# Substitutions in a minibinder against CsoR

A histidine sits midway along a largely helical site on CsoR, a bacterial copper-sensing transcriptional repressor. A 94-residue minibinder is modelled against this site. All structures and binding effects here are computed rather than measured, and may be mistaken.

Target sequence: MSTKAAHGRRFQGLAPRAKEEILARLRSIEGHVRGVLRMVEEDAYCIDVLKQTKAIQSALDRVNAMLLDRHLHHCVTTAIRSEDPRERERVIAELLDVFQAGGGPR

Starting binder: MSIIEEIEEIFEDAKEHFEEGEEEKVEEVAEAMLEVMKEEPNLDERIDLLERISDFLHEEAMESESEELFSGIQKVLLLFALKFLKEIVEEKEA

Folding the sequences together gives this model.
């Protein structure tokens, strides 16, 4: 992957350990979703299915928190130090979009 | 008390409110944290503080057993970062 994406669509990327952990969590979530699919196919009790989908949402929220942590460490500090006011405006708009979409979670 | 310790205290005082889903507390806490950070006039030091505050809140969120607390922490983190960046923009334009 190119390392020249400082202004464009990429930050420095995830540290190798953080990336591996995010991937592991996403793989676990994938398996969990497949498990819920089987529960629905087998007519599992709706409340039991709901408990599982809530757990999947919680797991995804943890992945989102890890992504946000890396974004703040890199992109916000880079925008603060940038000579280009458009870069700062872009980062502000990104953060506002995340907050309004409830990623901040709702 | 150091700036980080003040931030930690602001958070500890707010935890129960976040667990109870008090959305208005998010704005109050983010603003209080920003005011404490303003005690540091040096930009490079404030960036270091942002990173340390972010790490603290991230760890609290990952350790949280309450989805409401987790959500409140993430909202505070985002809003605090947004407020901080807006303050920097205003400083550079003044």
């Amino acid at each position: 992957m190119s390392t020249k994406a400082a202004h464009g669509r990429r930050f420095q990327g995830l540290a190798p350990r953080a990336k591996e952990e995010i991937l592991a969590r996403l793989r676990s979530i994938e398996g969990h979703v497949r498990g819920v699919l089987r529960m629905v196919e087998e007519d599992a009790y709706c409340i039991d299915v709901l408990k599982q989908t809530k757990a999947i949402q919680s797991a995804l929220d943890r992945v989102n928190a890890m992504l946000l942590d890396r974004h703040l460490h890199h992109c916000v500090t880079t925008a603060i130090r940038s000579e280009d006011p458009r870069e700062r405006e872009r980062v502000i708009a990104e953060l506002l979009d995340v907050f309004q979409a409830g990623g901040g979670p709702r | 008390m150091s700036i980080i310790e003040e931030i930690e205290e602001i958070f500890e005082d707010a935890k129960e409110h976040f667990e109870e889903g008090e959305e208005e507390k998010v704005e109050e806490v983010a603003e209080a944290m920003l005011e404490v950070m303003k005690e540091e006039p040096n930009l490079d030091e404030r960036i270091d503080l942002l990173e340390r505050i972010s790490d603290f809140l991230h760890e609290e969120a990952m350790e949280s057993e309450s989805e409401e607390l987790f959500s409140g922490i993430q909202k505070v983190l985002l809003l605090f970062a947004l407020k901080f960046l807006k303050e920097i923009v205003e400083e550079k334009e003044a």

The binder's third helix runs past target His73, Thr77 and Ile80, while its fourth reaches from target Arg62 to the nonpolar Ile92, Leu95, Leu96 and Phe99. Each mutant adds substitutions to the incumbent, the best binder so far.

## Serine in place of Glu23, lysine of Glu67, isoleucine of Leu78, glutamate of Leu82

Predicted affinity decreases. Lys67 gives up a salt bridge to target Arg62 and a hydrogen bond to target Ser58. Glu82 brings charge to a nonpolar patch, keeping target Leu96 but losing Ile92 and Leu95. Either could be costly, whereas Ile78 keeps its partners and position 23 has none.

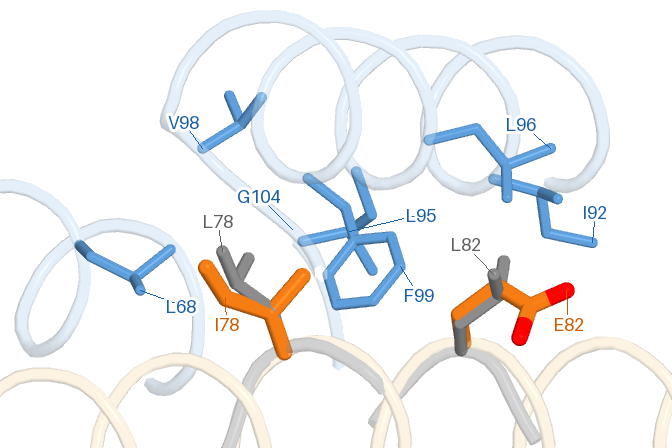
Isoleucine in place of Leu78 and glutamate in place of Leu82 near target Leu68, Leu96 and Phe99, with old side chains gray, new ones orange and target residues blue. Dashes in these pictures mark polar contacts in a single prediction; only those that persist from model to model count as bonds in the text.

## Histidine in place of Ser54, proline of Leu82, asparagine of Ile88, glutamate of Lys92

This mutant is predicted to bind more weakly. Pro82 still meets target Leu95 and Leu96, but proline lacks a backbone hydrogen-bond donor and may distort the fourth helix. The other new side chains at most graze the target.

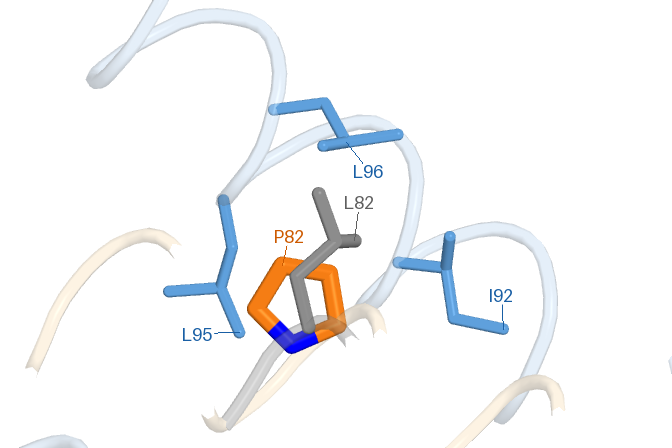
Proline in place of Leu82, beside target Ile92, Leu95 and Leu96.

## Phenylalanine in place of Leu43, tryptophan in place of Phe70

By the model, this pair is far less likely to bind. Originally, Leu43 rests on target Ile80, and Phe70 on target Asp61, Arg62 and Ala65. The mutant cannot be placed reliably, so crowding by the larger rings is only a guess.

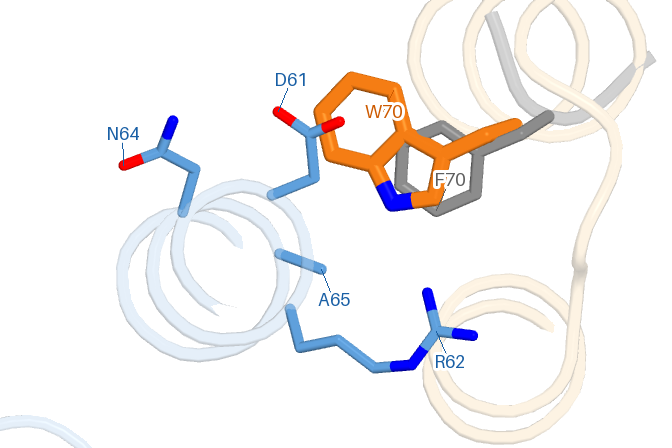
Tryptophan in place of Phe70, beside target Asp61, Arg62 and Ala65.

## Glutamine in place of Glu51

Predicted binding is essentially unchanged. Glutamate lies against target His73 and Thr77, while glutamine keeps only Thr77. The charge at this third-helix position seems dispensable, and the starting design remains the incumbent.

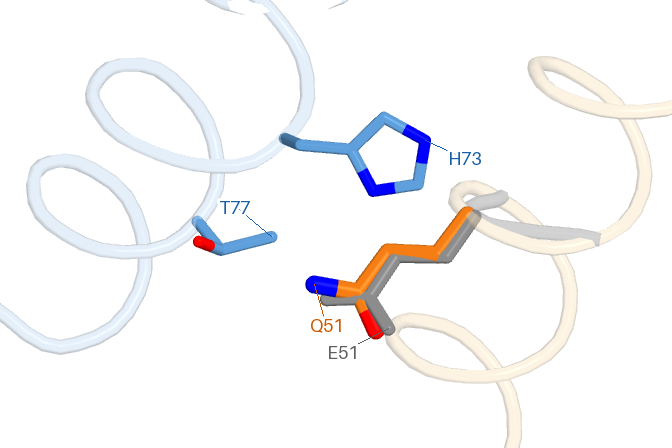
Glutamine in place of Glu51, near target His73 and Thr77.

## Leucine in place of Phe70, glycine in place of Ala81

Predicted affinity decreases sharply. Leu70 no longer reaches target Ala65, and binder Asp55 loses its hydrogen bond to target His73. Flexible glycine may also loosen the fourth helix, so the missing ring cannot take all the blame.

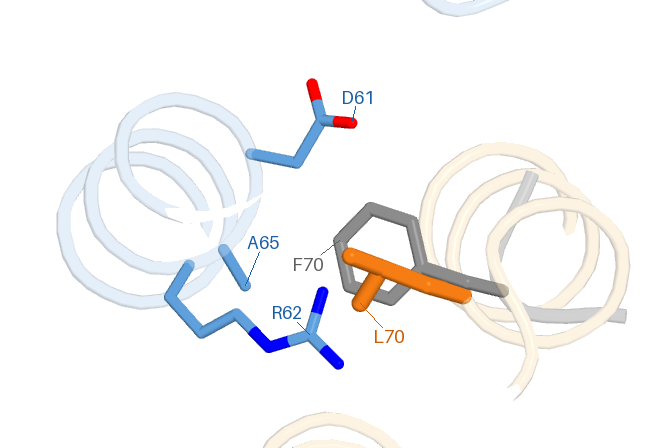
Leucine in place of Phe70, facing target Asp61, Arg62 and Ala65.

## Asparagine in place of Phe70, tryptophan in place of Lys75

Predicted binding is much weaker. A small polar amide replaces the ring at 70, and a bulky ring replaces the lysine that lay against target Phe99. No dependable arrangement of the complex emerges, leaving the new contacts unknown.

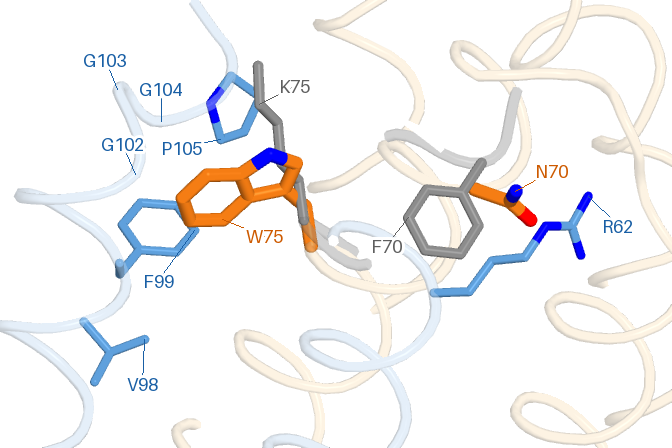
Tryptophan in place of Lys75 and asparagine in place of Phe70, with target Arg62, Val98 and Phe99.

## Tyrosine in place of His58, aspartate in place of Glu87

Predicted affinity holds steady, and neither substitution is kept. Tyrosine covers target Ala65, Met66 and Asp69 just as histidine does, and position 87 makes no lasting contact. A new hydrogen bond from binder Ser54 to target Asp69 brings no evident benefit.

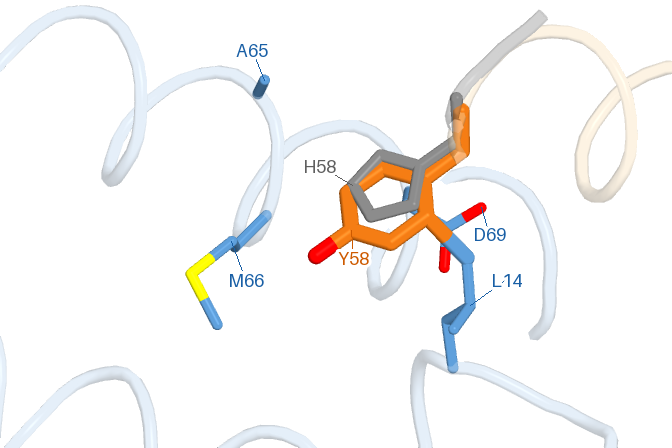
Tyrosine in place of His58, near target Ala65, Met66 and Asp69.

## Isoleucine in place of Ser54

This substitution is predicted to stabilize the complex, and the mutant becomes the incumbent. Serine only brushes the target, whereas isoleucine settles against target Leu72 and His73. The larger nonpolar side chain probably fills spare room along the third helix, outweighing the lost contact between binder Lys75 and target Phe99.

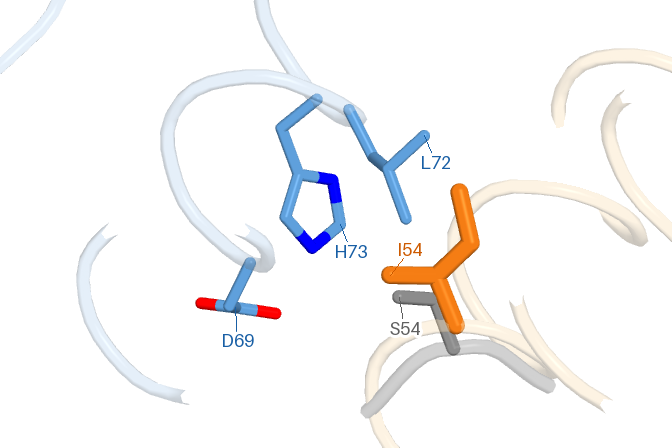
Isoleucine in place of Ser54, beside target Asp69, Leu72 and His73.

## Phenylalanine in place of Leu50, tyrosine in place of His58

The model finds this mutant about as likely to bind as the incumbent, which stays. Phe50 rests on target Val76, which leucine only skims, but binder Ile47 loses target Arg81. Gains and losses may cancel.

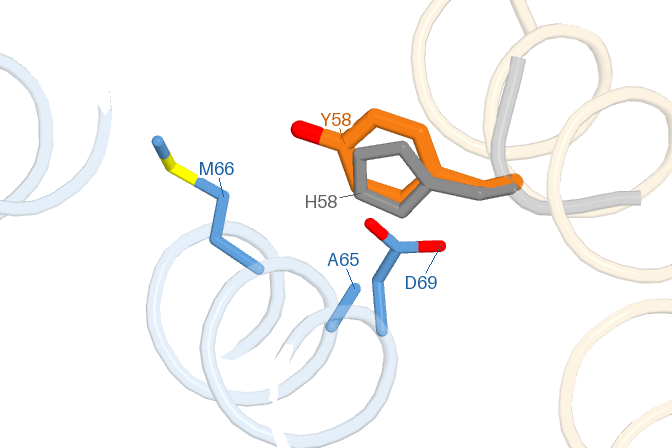
Tyrosine in place of His58, alongside target Ala65, Met66 and Asp69.

## Lysine in place of Glu39

The charge reversal leaves predicted affinity about the same and is dropped. Neither side chain engages the target from this second-helix position. Binder Asp44 loses its salt bridge to target Arg81, suggesting that this bridge matters little.

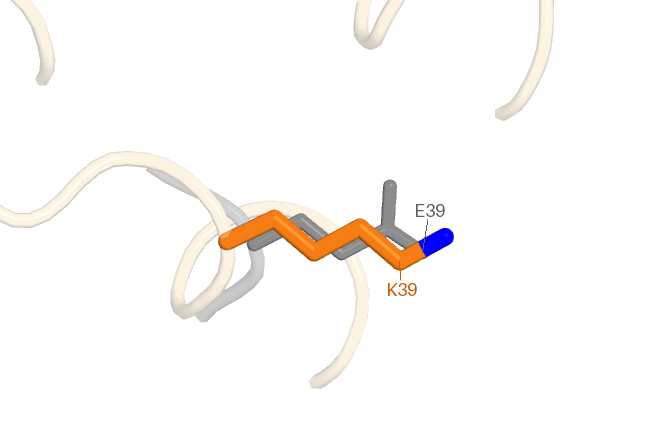
Lysine in place of Glu39, with no target residue close enough to draw.

## Aspartate in place of Ser71

Predicted binding is neither stronger nor weaker, so the incumbent stands. Serine has no steady partner, while aspartate approaches the similarly negative target Asp61. Water may screen the repulsion.

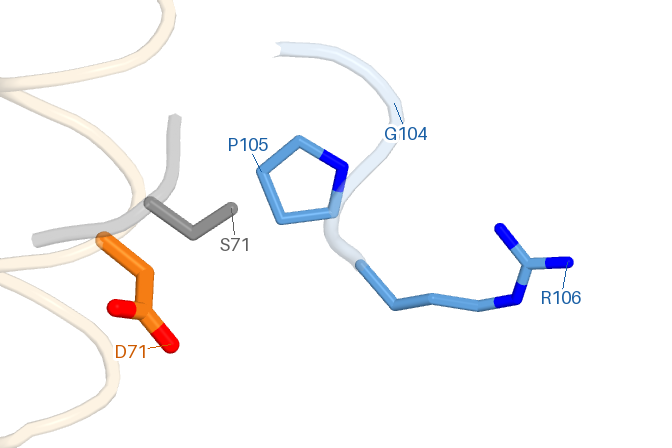
Aspartate in place of Ser71, with target Gly104, Pro105 and Arg106.

## Phenylalanine in place of Leu50, tyrosine of His58, alanine of Gly72, aspartate of Glu93

Predicted affinity increases, and all four substitutions carry forward. Glu93 sits near the like charge of target Glu89, whereas the shorter Asp93 forms a salt bridge with target Arg88 and touches Pro85. Phe50 meets target Val76 and Thr77, and Tyr58 keeps histidine's partners. Ala72 makes no steady contact but may firm up the helix.

Because the substitutions at 50 and 58 were neutral together earlier, Ala72 or Asp93 probably contributes, though neither is isolated.

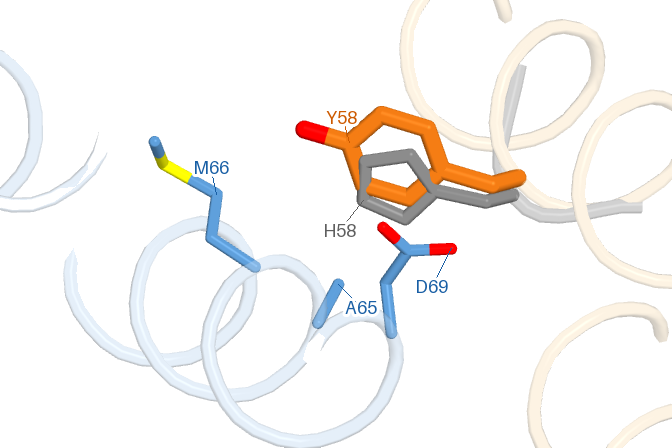
Tyrosine in place of His58, facing target Ala65, Met66 and Asp69.

## Phenylalanine in place of Leu79, tyrosine of Leu82, tryptophan of Ile88, tyrosine of Lys92

Together, these aromatics are predicted to destabilize the complex. Tyr82 trades target Ile92 and Leu95 for Phe99, while position 79 shifts from target Phe99 to Pro105. Tyr92 loses lysine's hydrogen bond to the backbone of target Ile80. The rings may be too bulky for this stretch.

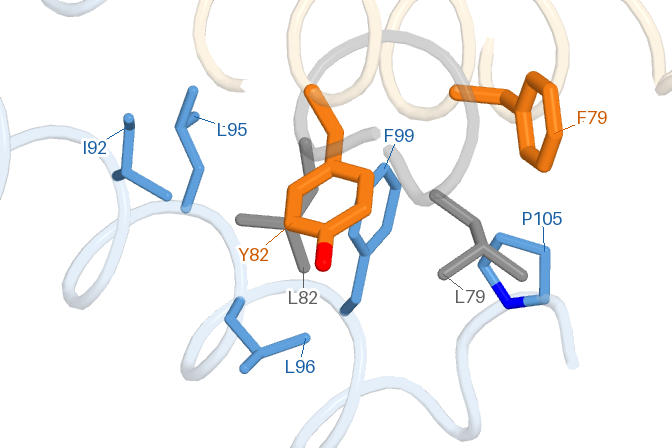
Tyrosine in place of Leu82 and phenylalanine in place of Leu79, near target Leu96, Phe99 and Pro105.

## Glutamine in place of Glu51, isoleucine in place of Leu82

This mutant is predicted to bind more tightly and takes over as incumbent. Gln51 leaves target Thr77 and hydrogen-bonds to the backbone of target His73, using an amide that can donate where glutamate cannot. Ile82 keeps target Leu95 and Leu96 while releasing Ile92. Glutamine alone was neutral in the starting design, so the gain may reflect isoleucine, the pairing or the intervening substitutions.

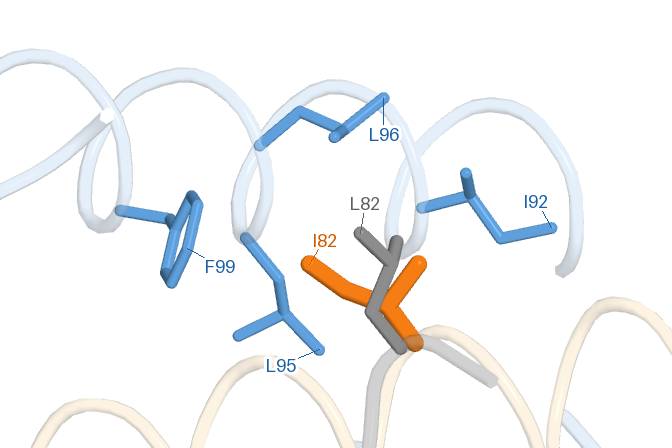
Isoleucine in place of Leu82, beside target Ile92, Leu95, Leu96 and Phe99.

## Isoleucine in place of Phe50, methionine of Glu67, threonine of Phe70, methionine of Phe84

Predicted binding is weaker. Met67 cannot reproduce glutamate's polar bonds to target Ser58 and Arg62, Thr70 retains only target Asp61, and Ile50 scarcely reaches target Val76. Met84 still meets target Ile80. Any of the losses could contribute.

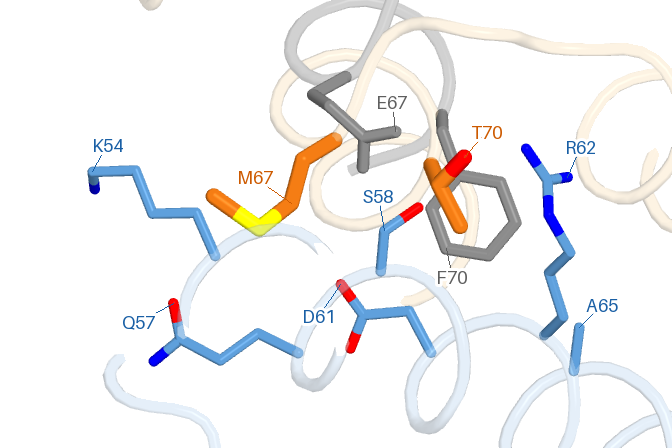
Methionine in place of Glu67 and threonine in place of Phe70, near target Gln57, Ser58, Asp61 and Arg62.

## Isoleucine in place of Phe70, tyrosine in place of Phe84

The pair makes binding less likely, by the model. Ile70 loses target Arg62 and Ala65, while Tyr84 stays on target Ile80. Binder Gln51 also loses its hydrogen bond to target His73. A branched side chain may cover less of the target helix than phenylalanine's flat ring.

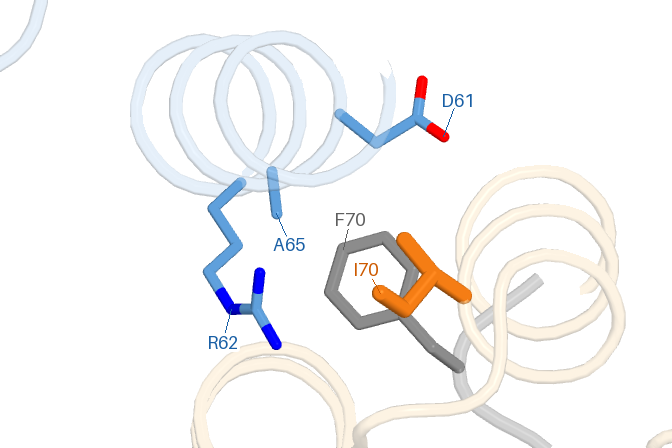
Isoleucine in place of Phe70, with target Asp61, Arg62 and Ala65.

## Valine in place of Ile54, tyrosine of Ser64, valine of Ile82, alanine of Val89

Here predicted affinity decreases. Both new valines keep the isoleucines' partners with less nonpolar surface, and Ala89 largely withdraws from target Arg88. Tyr64, like serine, only grazes target Arg62. Thinner packing is a plausible cause.

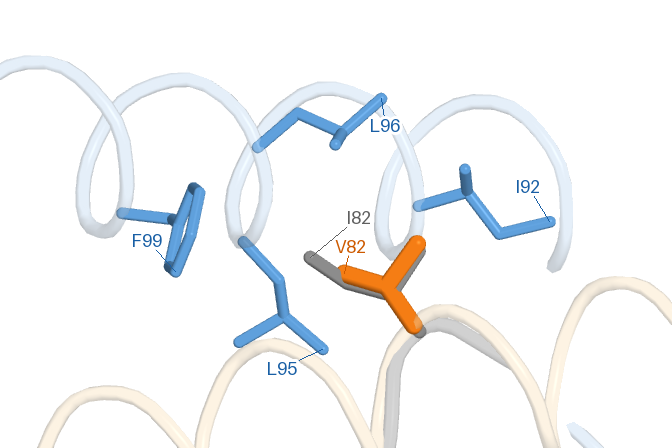
Valine in place of Ile82, near target Ile92, Leu95, Leu96 and Phe99.

## Isoleucine in place of Leu85

The substitution is predicted to destabilize the complex. Leucine reaches target Val76, Val91 and Ile92, whereas isoleucine keeps only Ile92. The two are the same size, so branching closer to the backbone probably fits this hollow less well.

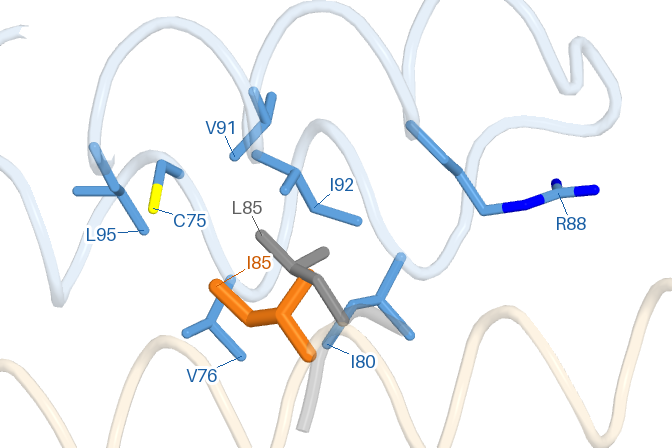
Isoleucine in place of Leu85, among target Val76, Ile80, Val91 and Ile92.

## The final design and what CsoR asks of a binder

The best design is the incumbent that gained Gln51 and Ile82, on top of Phe50, Ile54, Tyr58, Ala72 and Asp93. It is predicted to bind far more tightly than the start, with a confidently modelled interface.

Final binder: MSIIEEIEEIFEDAKEHFEEGEEEKVEEVAEAMLEVMKEEPNLDERIDLFQRIIDFLYEEAMESESEELFSAIQKVLLLFAIKFLKEIVEEKDA

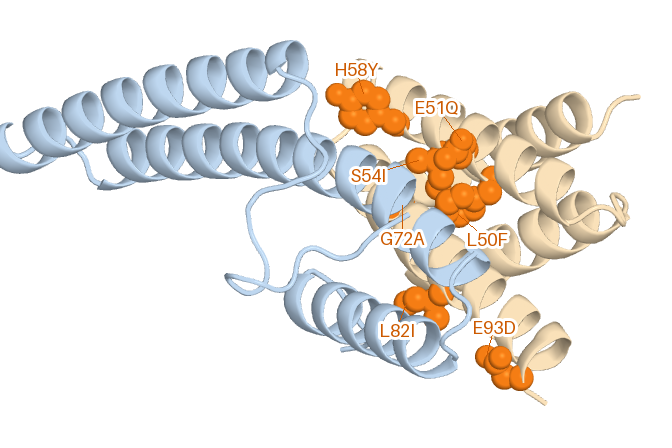
The final complex, with the target pale blue, the binder pale orange and the substituted side chains as orange spheres.

The predictions favor nonpolar side chains of particular shapes on the binder's third and fourth helices. Single substitutions give the clearest evidence: isoleucine at 54 against target Leu72 and His73, and leucine at 85 against target Val76, Val91 and Ile92. Combined substitutions suggest keeping phenylalanine at 70, across target Asp61, Arg62 and Ala65, and isoleucine or leucine at 82, on target Leu95 and Leu96.

Among polar contacts, the favored design pairs binder Glu67 with target Ser58 and Arg62, Gln51 with the backbone of target His73, and Asp93 with target Arg88, although none is shown to help by itself.

The predictions disfavor mutants that replace Phe70, put glutamate, proline or tyrosine at 82, load the fourth helix with rings, or trim several packing side chains at once.